# Fitting a minibinder to a TetR/AcrR family regulator

How does a small protein cover a greasy surface and still satisfy the charges around it? The target, a TetR/AcrR family transcriptional regulator from Mycobacteriales, offers helices rich in leucine, valine, alanine and glycine, bordered by arginines and acidic side chains. The binder has 66 residues with which to meet both demands.

Target sequence: MNLRSATETRRNRRKARTAGAILEAAERLFLTRGYHATTVEQLAEEADVAVGSLYGHFGGKEGIYAALIERALELDQRYCDQGWASGGEDPIGRLVGLADGYLRFASENVGYFRIFRFPPPDAPTDGPVGSAAERVTERIRSETERMAGAIAEAIEARVMRDVDPRRAAVFLWAAWDGVIAAHLLPGNMGLTELEFEQVLSLGRQVLTLGLLDPQGGVE

Starting binder: MRMTAEEMKELLKEQIDRLEDEDLRDFASSALDAIDEYEDDRVKMRLFAALGRGVFMVLEEEARDS

Computed backbone of the complex, before any changes:
């Protein structure tokens, strides 16, 4: 092993650590101060890095914020795909697994969940941030299409009532997202963890009973 | 302006009745009734809000498709 190769490897690890520190600082500052009020100097200070290094990694504030959105997309996809796969060949199992995966994404990555769903209202709508935001919209649309497919399978198998699969997918996604957001985001009334568990449990029961057994009672 | 659980329930009934898909309407109505049986108004209100978000999003999509 030569010195040049070892030096390049060490430099790459330090570069990755520095990029991570910048993104962590950006997550905090953009969500607490907003997009325009956050400066590159504040980001560099919060991350404990030189301003020049920040520009080298991301090209500036727009590049940093676009990178946060891309990270949120990656996390959402990974958690949701794992949840979906856990359901195996059962379309209801896939829907439940997907719901659990989305919940885990949001719960384990609250800041990225906020960026994914409720970005600062003053964030750019064009350029690299706009392009990344369009990918979030496309990601959600693609997910509801996958849900609609599983719902159609369940209806064909006579396991689910004969709803419009696309409308039902939109409904389920919006309702579940709303349950999660009501607990995890600022401006909610704040439930204890026990109360949130009750909301999740009851919500899951209500959705299941209403779709799978329309004549059933309430538990 | 704060809404009570009973006021929220009545609003949701009206919005649910506007859904075009009869089976989705029946599902949403059953969900509303199941949530209403829960004793804790704080938990109940959160589930009402989630149900309302789902109903609202479908109504918007129906309006665009009309």
């Amino acid at each position: 092993m030569n010195l040049r190769s070892a030096t390049e490897t060490r430099r790459n690890r330090r570069k990755a650590r520095t990029a991570g520190a910048i993104l962590e600082a950006a997550e905090r500052l953009f969500l607490t101060r907003g997009y325009h009020a956050t400066t590159v100097e504040q980001l560099a200070e919060e991350a404990d890095v030189a301003v020049g290094s920040l520009y080298g990694h991301f090209g500036g504030k727009e590049g940093i914020y676009a990178a946060l959105i891309e990270r949120a997309l990656e996390l959402d996809q990974r958690y949701c795909d794992q949840g979906w796969a856990s359901g195996g060949e059962d379309p209801i199992g896939r829907l439940v697994g997907l719901a659990d995966g989305y919940l885990r994404f949001a719960s384990e990555n609250v800041g990225y969940f906020r960026i994914f769903r409720f970005p600062p209202p003053d964030a750019p709508t064009d350029g690299p941030v706009g392009s990344a935001a369009e990918r979030v919209t496309e990601r959600i649309r693609s997910e509801t299409e996958r849900m609609a497919g599983a719902i159609a399978e369940a209806i064909e198998a006579r396991v689910m009532r004969d709803v419009d699969p696309r409308r039902a997918a939109v409904f389920l996604w919006a309702a579940w997202d709303g349950v999660i957001a009501a607990h995890l985001l600022p401006g909610n009334m704040g439930l204890t963890e026990l109360e949130f568990e009750q909301v999740l449990s009851l919500g899951r029961q209500v959705l299941t009973l209403g779709l799978l057994d329309p004549q059933g009672g309430v538990e | 302006m704060r809404m009570t659980a009973e006021e929220m329930k009545e609003l949701l009934k009206e919005q649910i009745d506007r859904l075009e898909d009869e089976d989705l309407r029946d599902f949403a109505s059953s969900a509303l009734d199941a949530i209403d049986e829960y004793e804790d108004d704080r938990v109940k209100m959160r589930l009402f809000a989630a149900l309302g978000r789902g109903v609202f999003m479908v109504l918007e999509e129906e309006a665009r498709d009309s």

All structures and binding outcomes here are computed, and none has been checked by experiment. Each trial mutates the best design so far, called the reference, which changes only when a variant beats it.

## 1. Leu24Thr

After Leu24Thr, does the binder hold the target more or less avidly? Far less avidly, the prediction says. Leu24, in the binder's second helix, rests against target Arg167, whose long stem offers a nonpolar surface. Threonine is shorter and more polar, so it probably cannot cover that stem. The variant has no reliable pose.

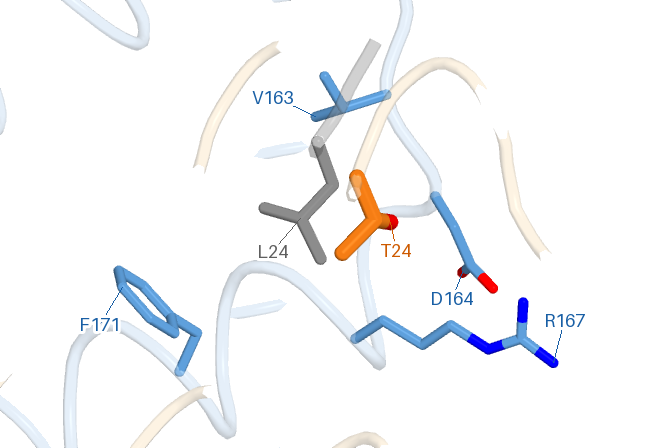
Leu24Thr near target Arg167 and Phe171, with the old side chain gray, the new one orange and target residues blue. These views use one predicted model apiece and draw its polar contacts as dashes; only those that persist from model to model count as bonds in the text.

## 2. Leu47Lys/Arg53Met

Would Leu47Lys/Arg53Met be expected to raise or lower binding? Lower it sharply, most likely. In the binder's third helix, Leu47 lies on target Val199 and Leu202, and Arg53 on target Ala174 and Gly178. One mutation puts a charge against hydrocarbon and the other removes a charge. Either could hurt, and with no trustworthy complex we cannot divide the blame.

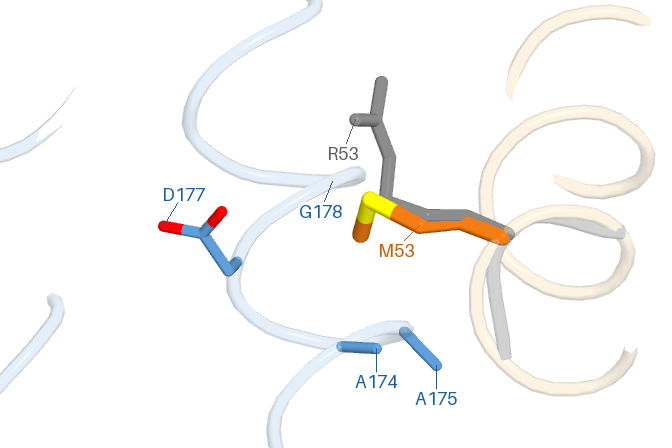
Arg53Met, overlaid on the reference pose, near target Ala174, Asp177 and Gly178.

## 3. Val43Trp

Is predicted binding gained or reduced with Val43Trp? Greatly reduced. Val43, early in the binder's third helix, meets target Val199. Tryptophan keeps the hydrophobic character but adds a double ring, plausibly too much for the space, and the binder finds no convincing placement.

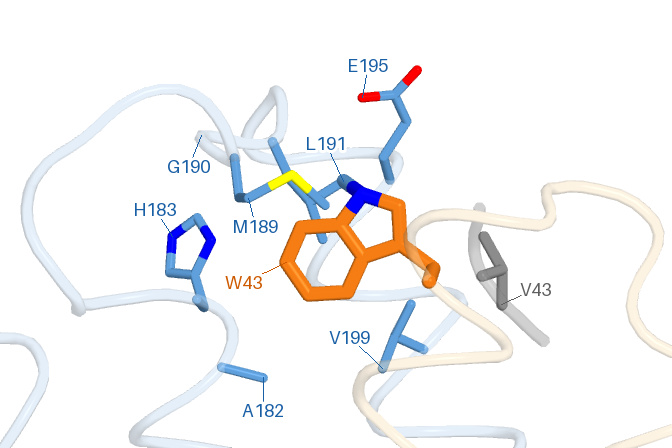
Val43Trp near target Leu191, Glu195 and Val199.

## 4. Asp21Asn/Asp23Glu

With Asp21Asn/Asp23Glu, is the modelled grip tighter or looser? Looser, it seems. The binder's loop residue Asp21 hydrogen-bonds to the backbone of target Asp164, while binder Asp23, in the second helix, forms a salt bridge with target Arg161. Neutralizing Asp21 should ease repulsion from the Asp164 side chain, but may weaken the hydrogen bond, and a longer acid at 23 may misalign the bridge. The new pose is too uncertain to tell.

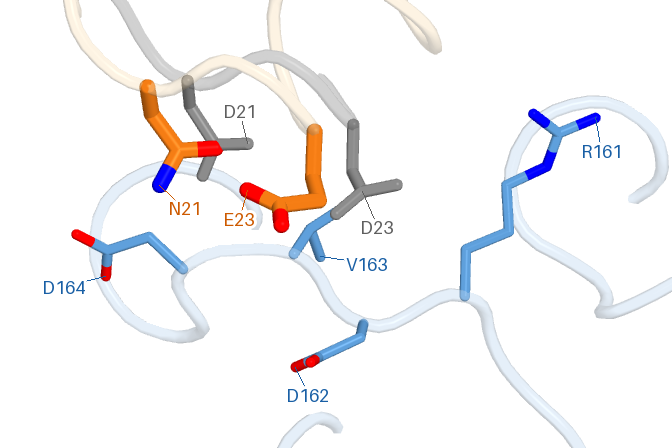
Asp21Asn/Asp23Glu beside target Arg161, Asp162, Val163 and Asp164.

## 5. Arg53Leu

Should we expect Arg53Leu to raise or lower binding? Lower it, and by a lot. Binder Arg53 lies over target Ala174 and Gly178, which might seem to invite a hydrophobic residue. Yet leucine yields no dependable complex, suggesting that arginine's reach, its charge or both matter here.

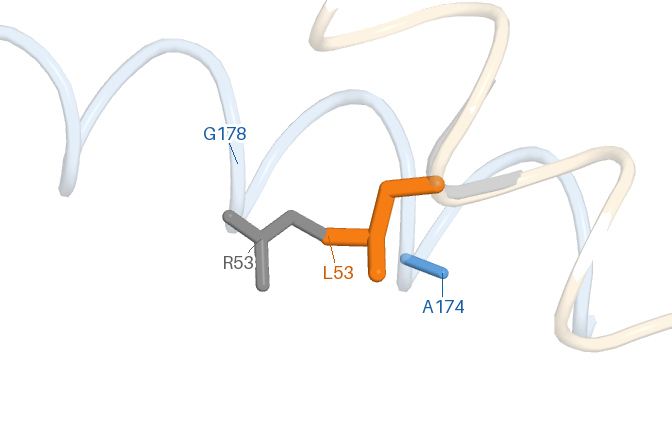
Arg53Leu, overlaid on the reference pose, near target Ala174 and Gly178.

## 6. Leu47Ile

Does Leu47Ile gain or lose binding in the prediction? It gains a great deal. Binder Ile47 touches target Val199 and Leu202, just as leucine does, while elsewhere binder Asp26 loses its salt bridge to target Arg161. These contacts do not explain the gain, though branching nearer the backbone may fit the nonpolar patch more snugly. This variant becomes the reference.

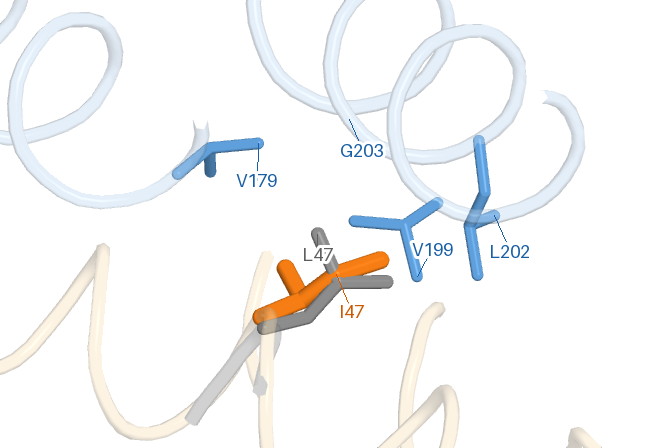
Leu47Ile among target Val179, Val199, Leu202 and Gly203.

## 7. Ala31Lys/Arg53Asp

After Ala31Lys/Arg53Asp, is binding predicted to be more or less avid? Much less. Ala31, in the binder's second helix, only grazes target Val206, and binder Arg53 now forms a salt bridge with target Asp177. Lysine would bring bulk and charge toward the valine, and aspartate would set acid against acid. Either might explain why no clear pose emerges.

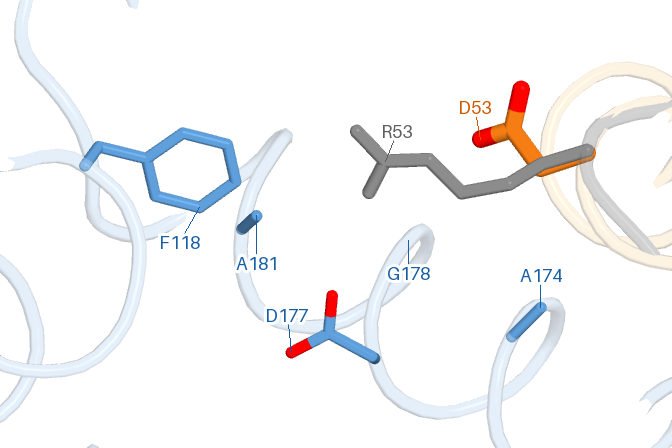
Arg53Asp, overlaid on the reference pose, near target Ala174, Asp177 and Gly178.

## 8. Val43Thr/Glu61Asp

Relative to the reference, would Val43Thr/Glu61Asp raise or lower expected binding? Lower it substantially. Threonine puts a hydroxyl where binder Val43 meets target Val199. Aspartate shortens binder Glu61, which reaches from the third helix to pair with target Arg166 and Arg167. Both changes look modest, yet together they leave the binder's placement unresolved, and we cannot say which costs more.

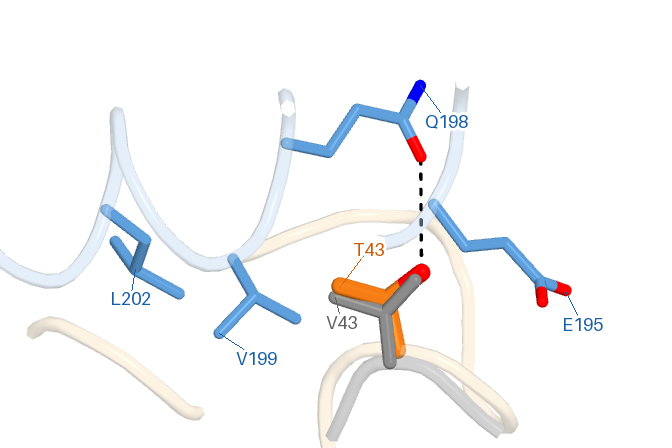
Val43Thr near target Gln198, Val199 and Leu202.

## 9. Tyr38Trp

Is computed binding gained or reduced with Tyr38Trp? Reduced. Tyr38, in the loop between the binder's second and third helices, leans on target Leu202, and tryptophan does the same. The larger ring finds no new partner, but the contacts give no clear reason for the decline.

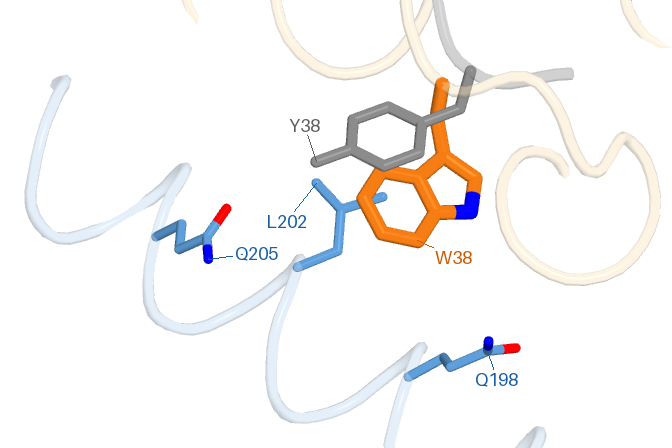
Tyr38Trp near target Gln198, Leu202 and Gln205.

## 10. Glu62Lys

Does the model bind more or less avidly after Glu62Lys? Far less avidly, it seems. Glu62, late in the binder's third helix, lies against target Arg167. Reversing its charge presumably turns attraction into repulsion, and no credible pose remains.

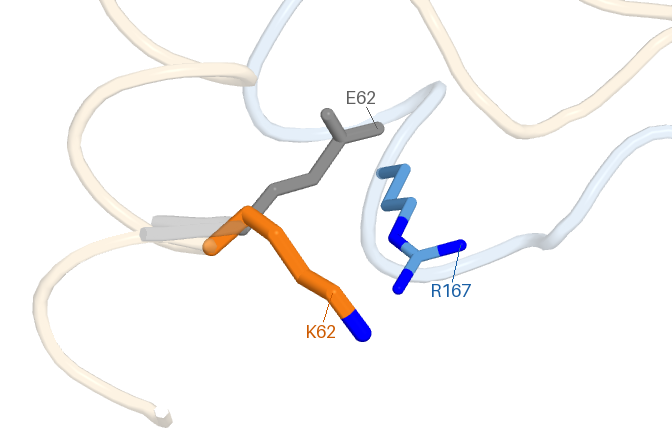
Glu62Lys beside target Arg167.

## 11. Arg53Met

Would Arg53Met on its own be expected to raise or lower binding? Lower it steeply, most likely. Binder Met53 still touches target Ala174, but gives up both the contact with target Gly178 and the salt bridge to target Asp177. Escaping the like charge of target Arg117 evidently does not compensate. A long, flexible chain without a charge appears insufficient.

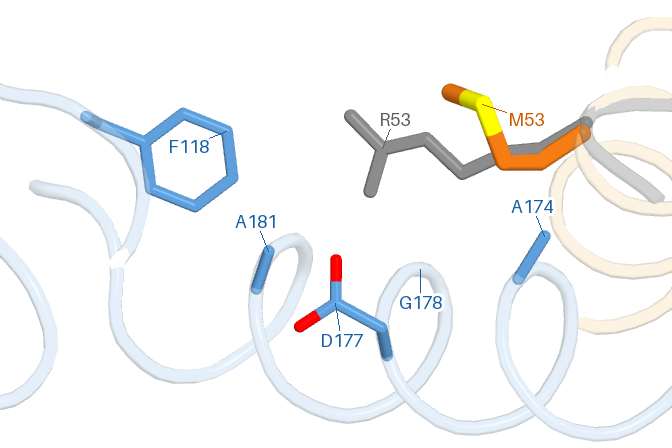
Arg53Met near target Ala174, Asp177 and Gly178.

## 12. Arg42Lys/Arg53Lys

Is predicted binding gained or reduced with Arg42Lys/Arg53Lys? Gained. At the start of the binder's third helix, Lys42 keeps arginine's contact with target Leu191 and its salt bridge to target Glu195, but drops a hydrogen bond to the backbone of target Gly190. Binder Lys53 retains only target Gly178, losing the Ala174 contact and Asp177 bridge while standing clear of Arg117.

Lost contacts hardly explain a gain, and neither mutation can claim it alone. Still, lysine preserves the positive charge that methionine, leucine and aspartate lack at 53. Both lysines enter the reference.

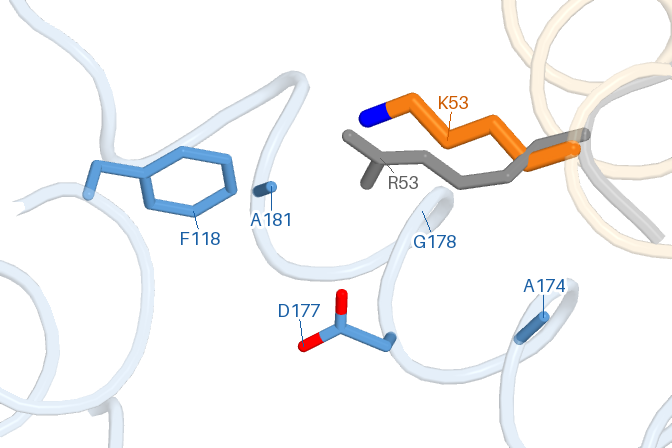
Arg53Lys near target Ala174, Asp177 and Gly178.

## 13. Asp21Tyr

After Asp21Tyr, is the predicted hold stronger or weaker? Much weaker. Binder Tyr21 gives up the hydrogen bond to the backbone of target Asp164, instead lying against target Arg167 and hydrogen-bonding to it. Binder Asp23 takes over the backbone bond but leaves target Asp162, and binder Glu62 loses Arg167. Binder Phe27 and Ala28 pick up target Leu172 and Phe171, respectively. The bulky ring seems to shift this end of the interface into a poorer arrangement, despite the new contacts.

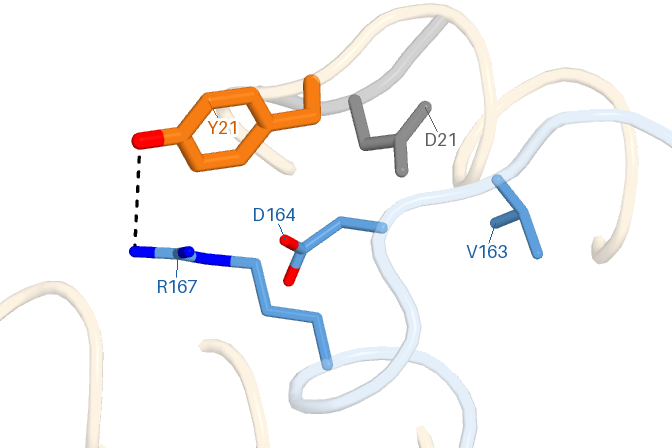
Tyrosine replacing Asp21 (Asp21Tyr) near target Val163, Asp164 and Arg167.

## 14. Val58Trp

Should Val58Trp raise or lower modelled binding? Lower it heavily, most likely. Val58, in the binder's third helix, nestles among target Arg167, Val170 and Phe171. A tryptophan probably overfills that space, and the complex cannot be placed with any assurance.

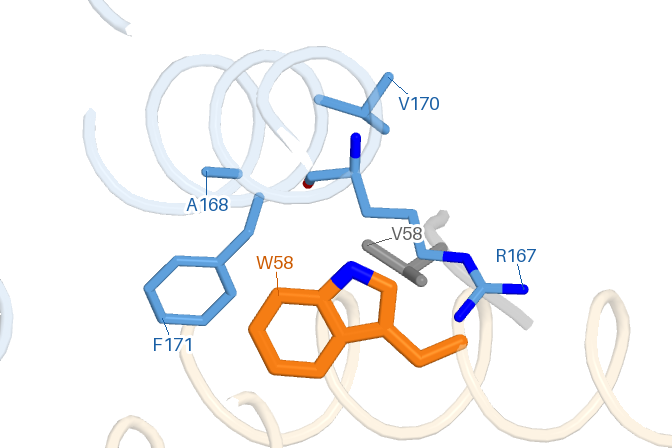
Val58Trp among target Arg167, Val170 and Phe171.

## 15. Val55Gly

Is expected binding gained or reduced with Val55Gly? Strongly reduced. Binder Val55 touches target Phe171 from the third helix. Glycine removes the side chain and also tends to loosen helices, so the lack of a settled pose could reflect lost packing, a weaker fold or both.

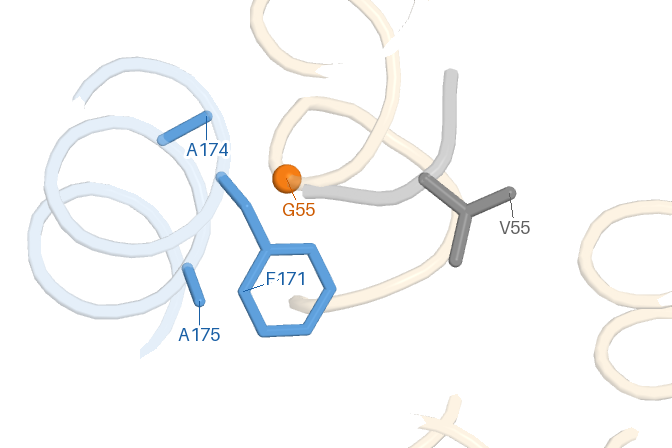
Val55Gly, overlaid on the reference pose, near target Phe171, Ala174 and Ala175.

## 16. Asp26Thr

Does Asp26Thr make predicted binding more or less avid? Less avid, it seems. Position 26, in the binder's second helix, only brushes target Arg161 with either side chain, so direct contacts say little. Aspartate may supply a longer-range attraction to the arginine that neutral threonine cannot.

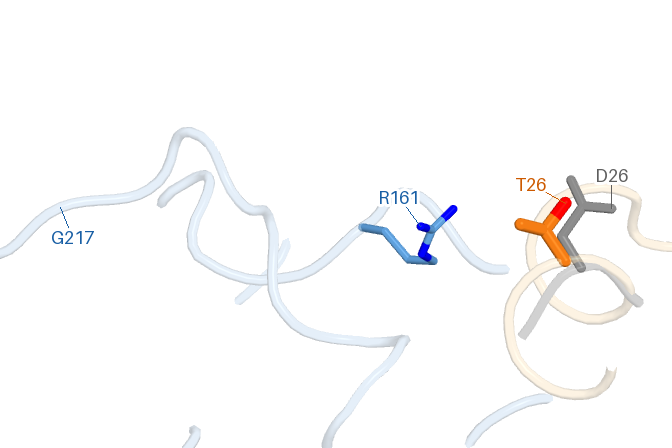
Asp26Thr near target Arg161 and Gly217.

## 17. Phe27His

Would Phe27His be expected to raise or lower binding? Raise it, most likely. From the binder's second helix, His27 keeps phenylalanine's contacts with target Phe171, Leu207, Gly210 and Leu211, adds target Thr208, and hydrogen-bonds to the backbone of Leu207. The ring leaves target Arg161, which now touches binder Asp23 and Asp26 and forms a salt bridge with Asp23. Binder Asp23 loses target Val163, and binder Val55 loses target Phe171.

Histidine's advantage may be that it packs as a flat ring while also satisfying a polar backbone group. The mutation is kept.

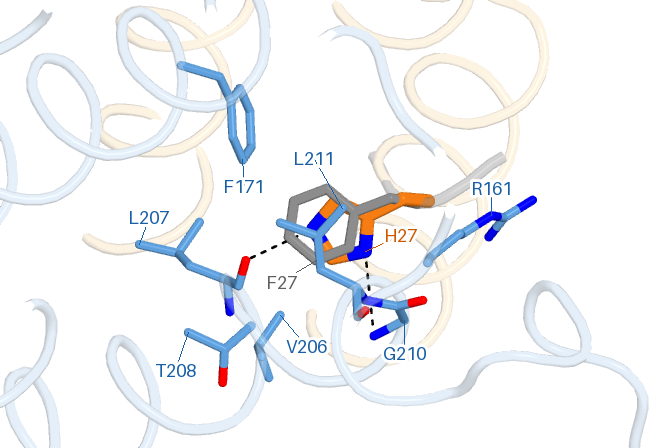
Phe27His among target Arg161, Phe171, Leu207, Thr208, Gly210 and Leu211.

## What this target wants

The best design carries Phe27His/Arg42Lys/Leu47Ile/Arg53Lys. Its interface is modelled with confidence, and it is predicted to bind far better than the starting binder.

Final binder: MRMTAEEMKELLKEQIDRLEDEDLRDHASSALDAIDEYEDDKVKMRIFAALGKGVFMVLEEEARDS

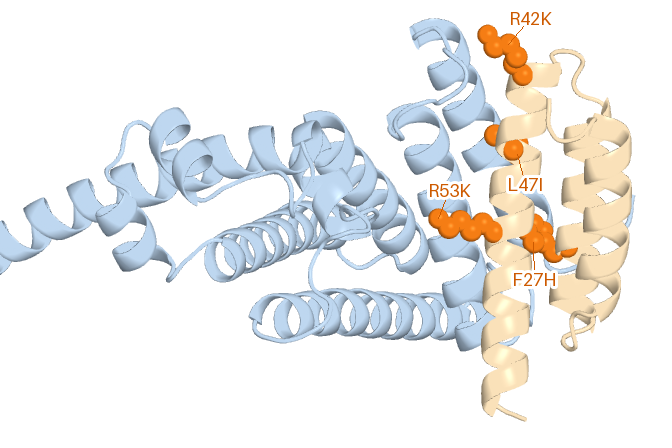
The final complex, with the target pale blue, the binder pale orange and side chains that differ from the start as orange spheres.

The predictions favor nonpolar side chains of moderate size along the target's hydrophobic surface. Binder Val43 and Ile47 cover target Val199, with Ile47 and Tyr38 also meeting target Leu202. Binder Leu24, Leu51 and Val58 gather around target Phe171, where His27 combines ring packing with a hydrogen bond to the backbone of target Leu207.

Around that core, they favor complementary charge. In the final model, binder Asp23 and Asp26 pair with target Arg161, and binder Glu20, Glu61, Glu62 and Asp65 engage the target's Arg166 and Arg167 patch. Binder Asp21 holds the backbone of target Asp164. Long, positive side chains suit binder positions 42 and 53: Lys42 pairs with target Glu195, and Lys53 here forms a bridge to target Asp177.

The predictions argue against added bulk at binder positions 21, 38, 43 and 58, against trimming Leu24 or Val55, and against removing the charge at 26 or 53 or reversing it at 62. They reward close substitutes in some places but not in others, so even a small change needs checking against its particular neighbors.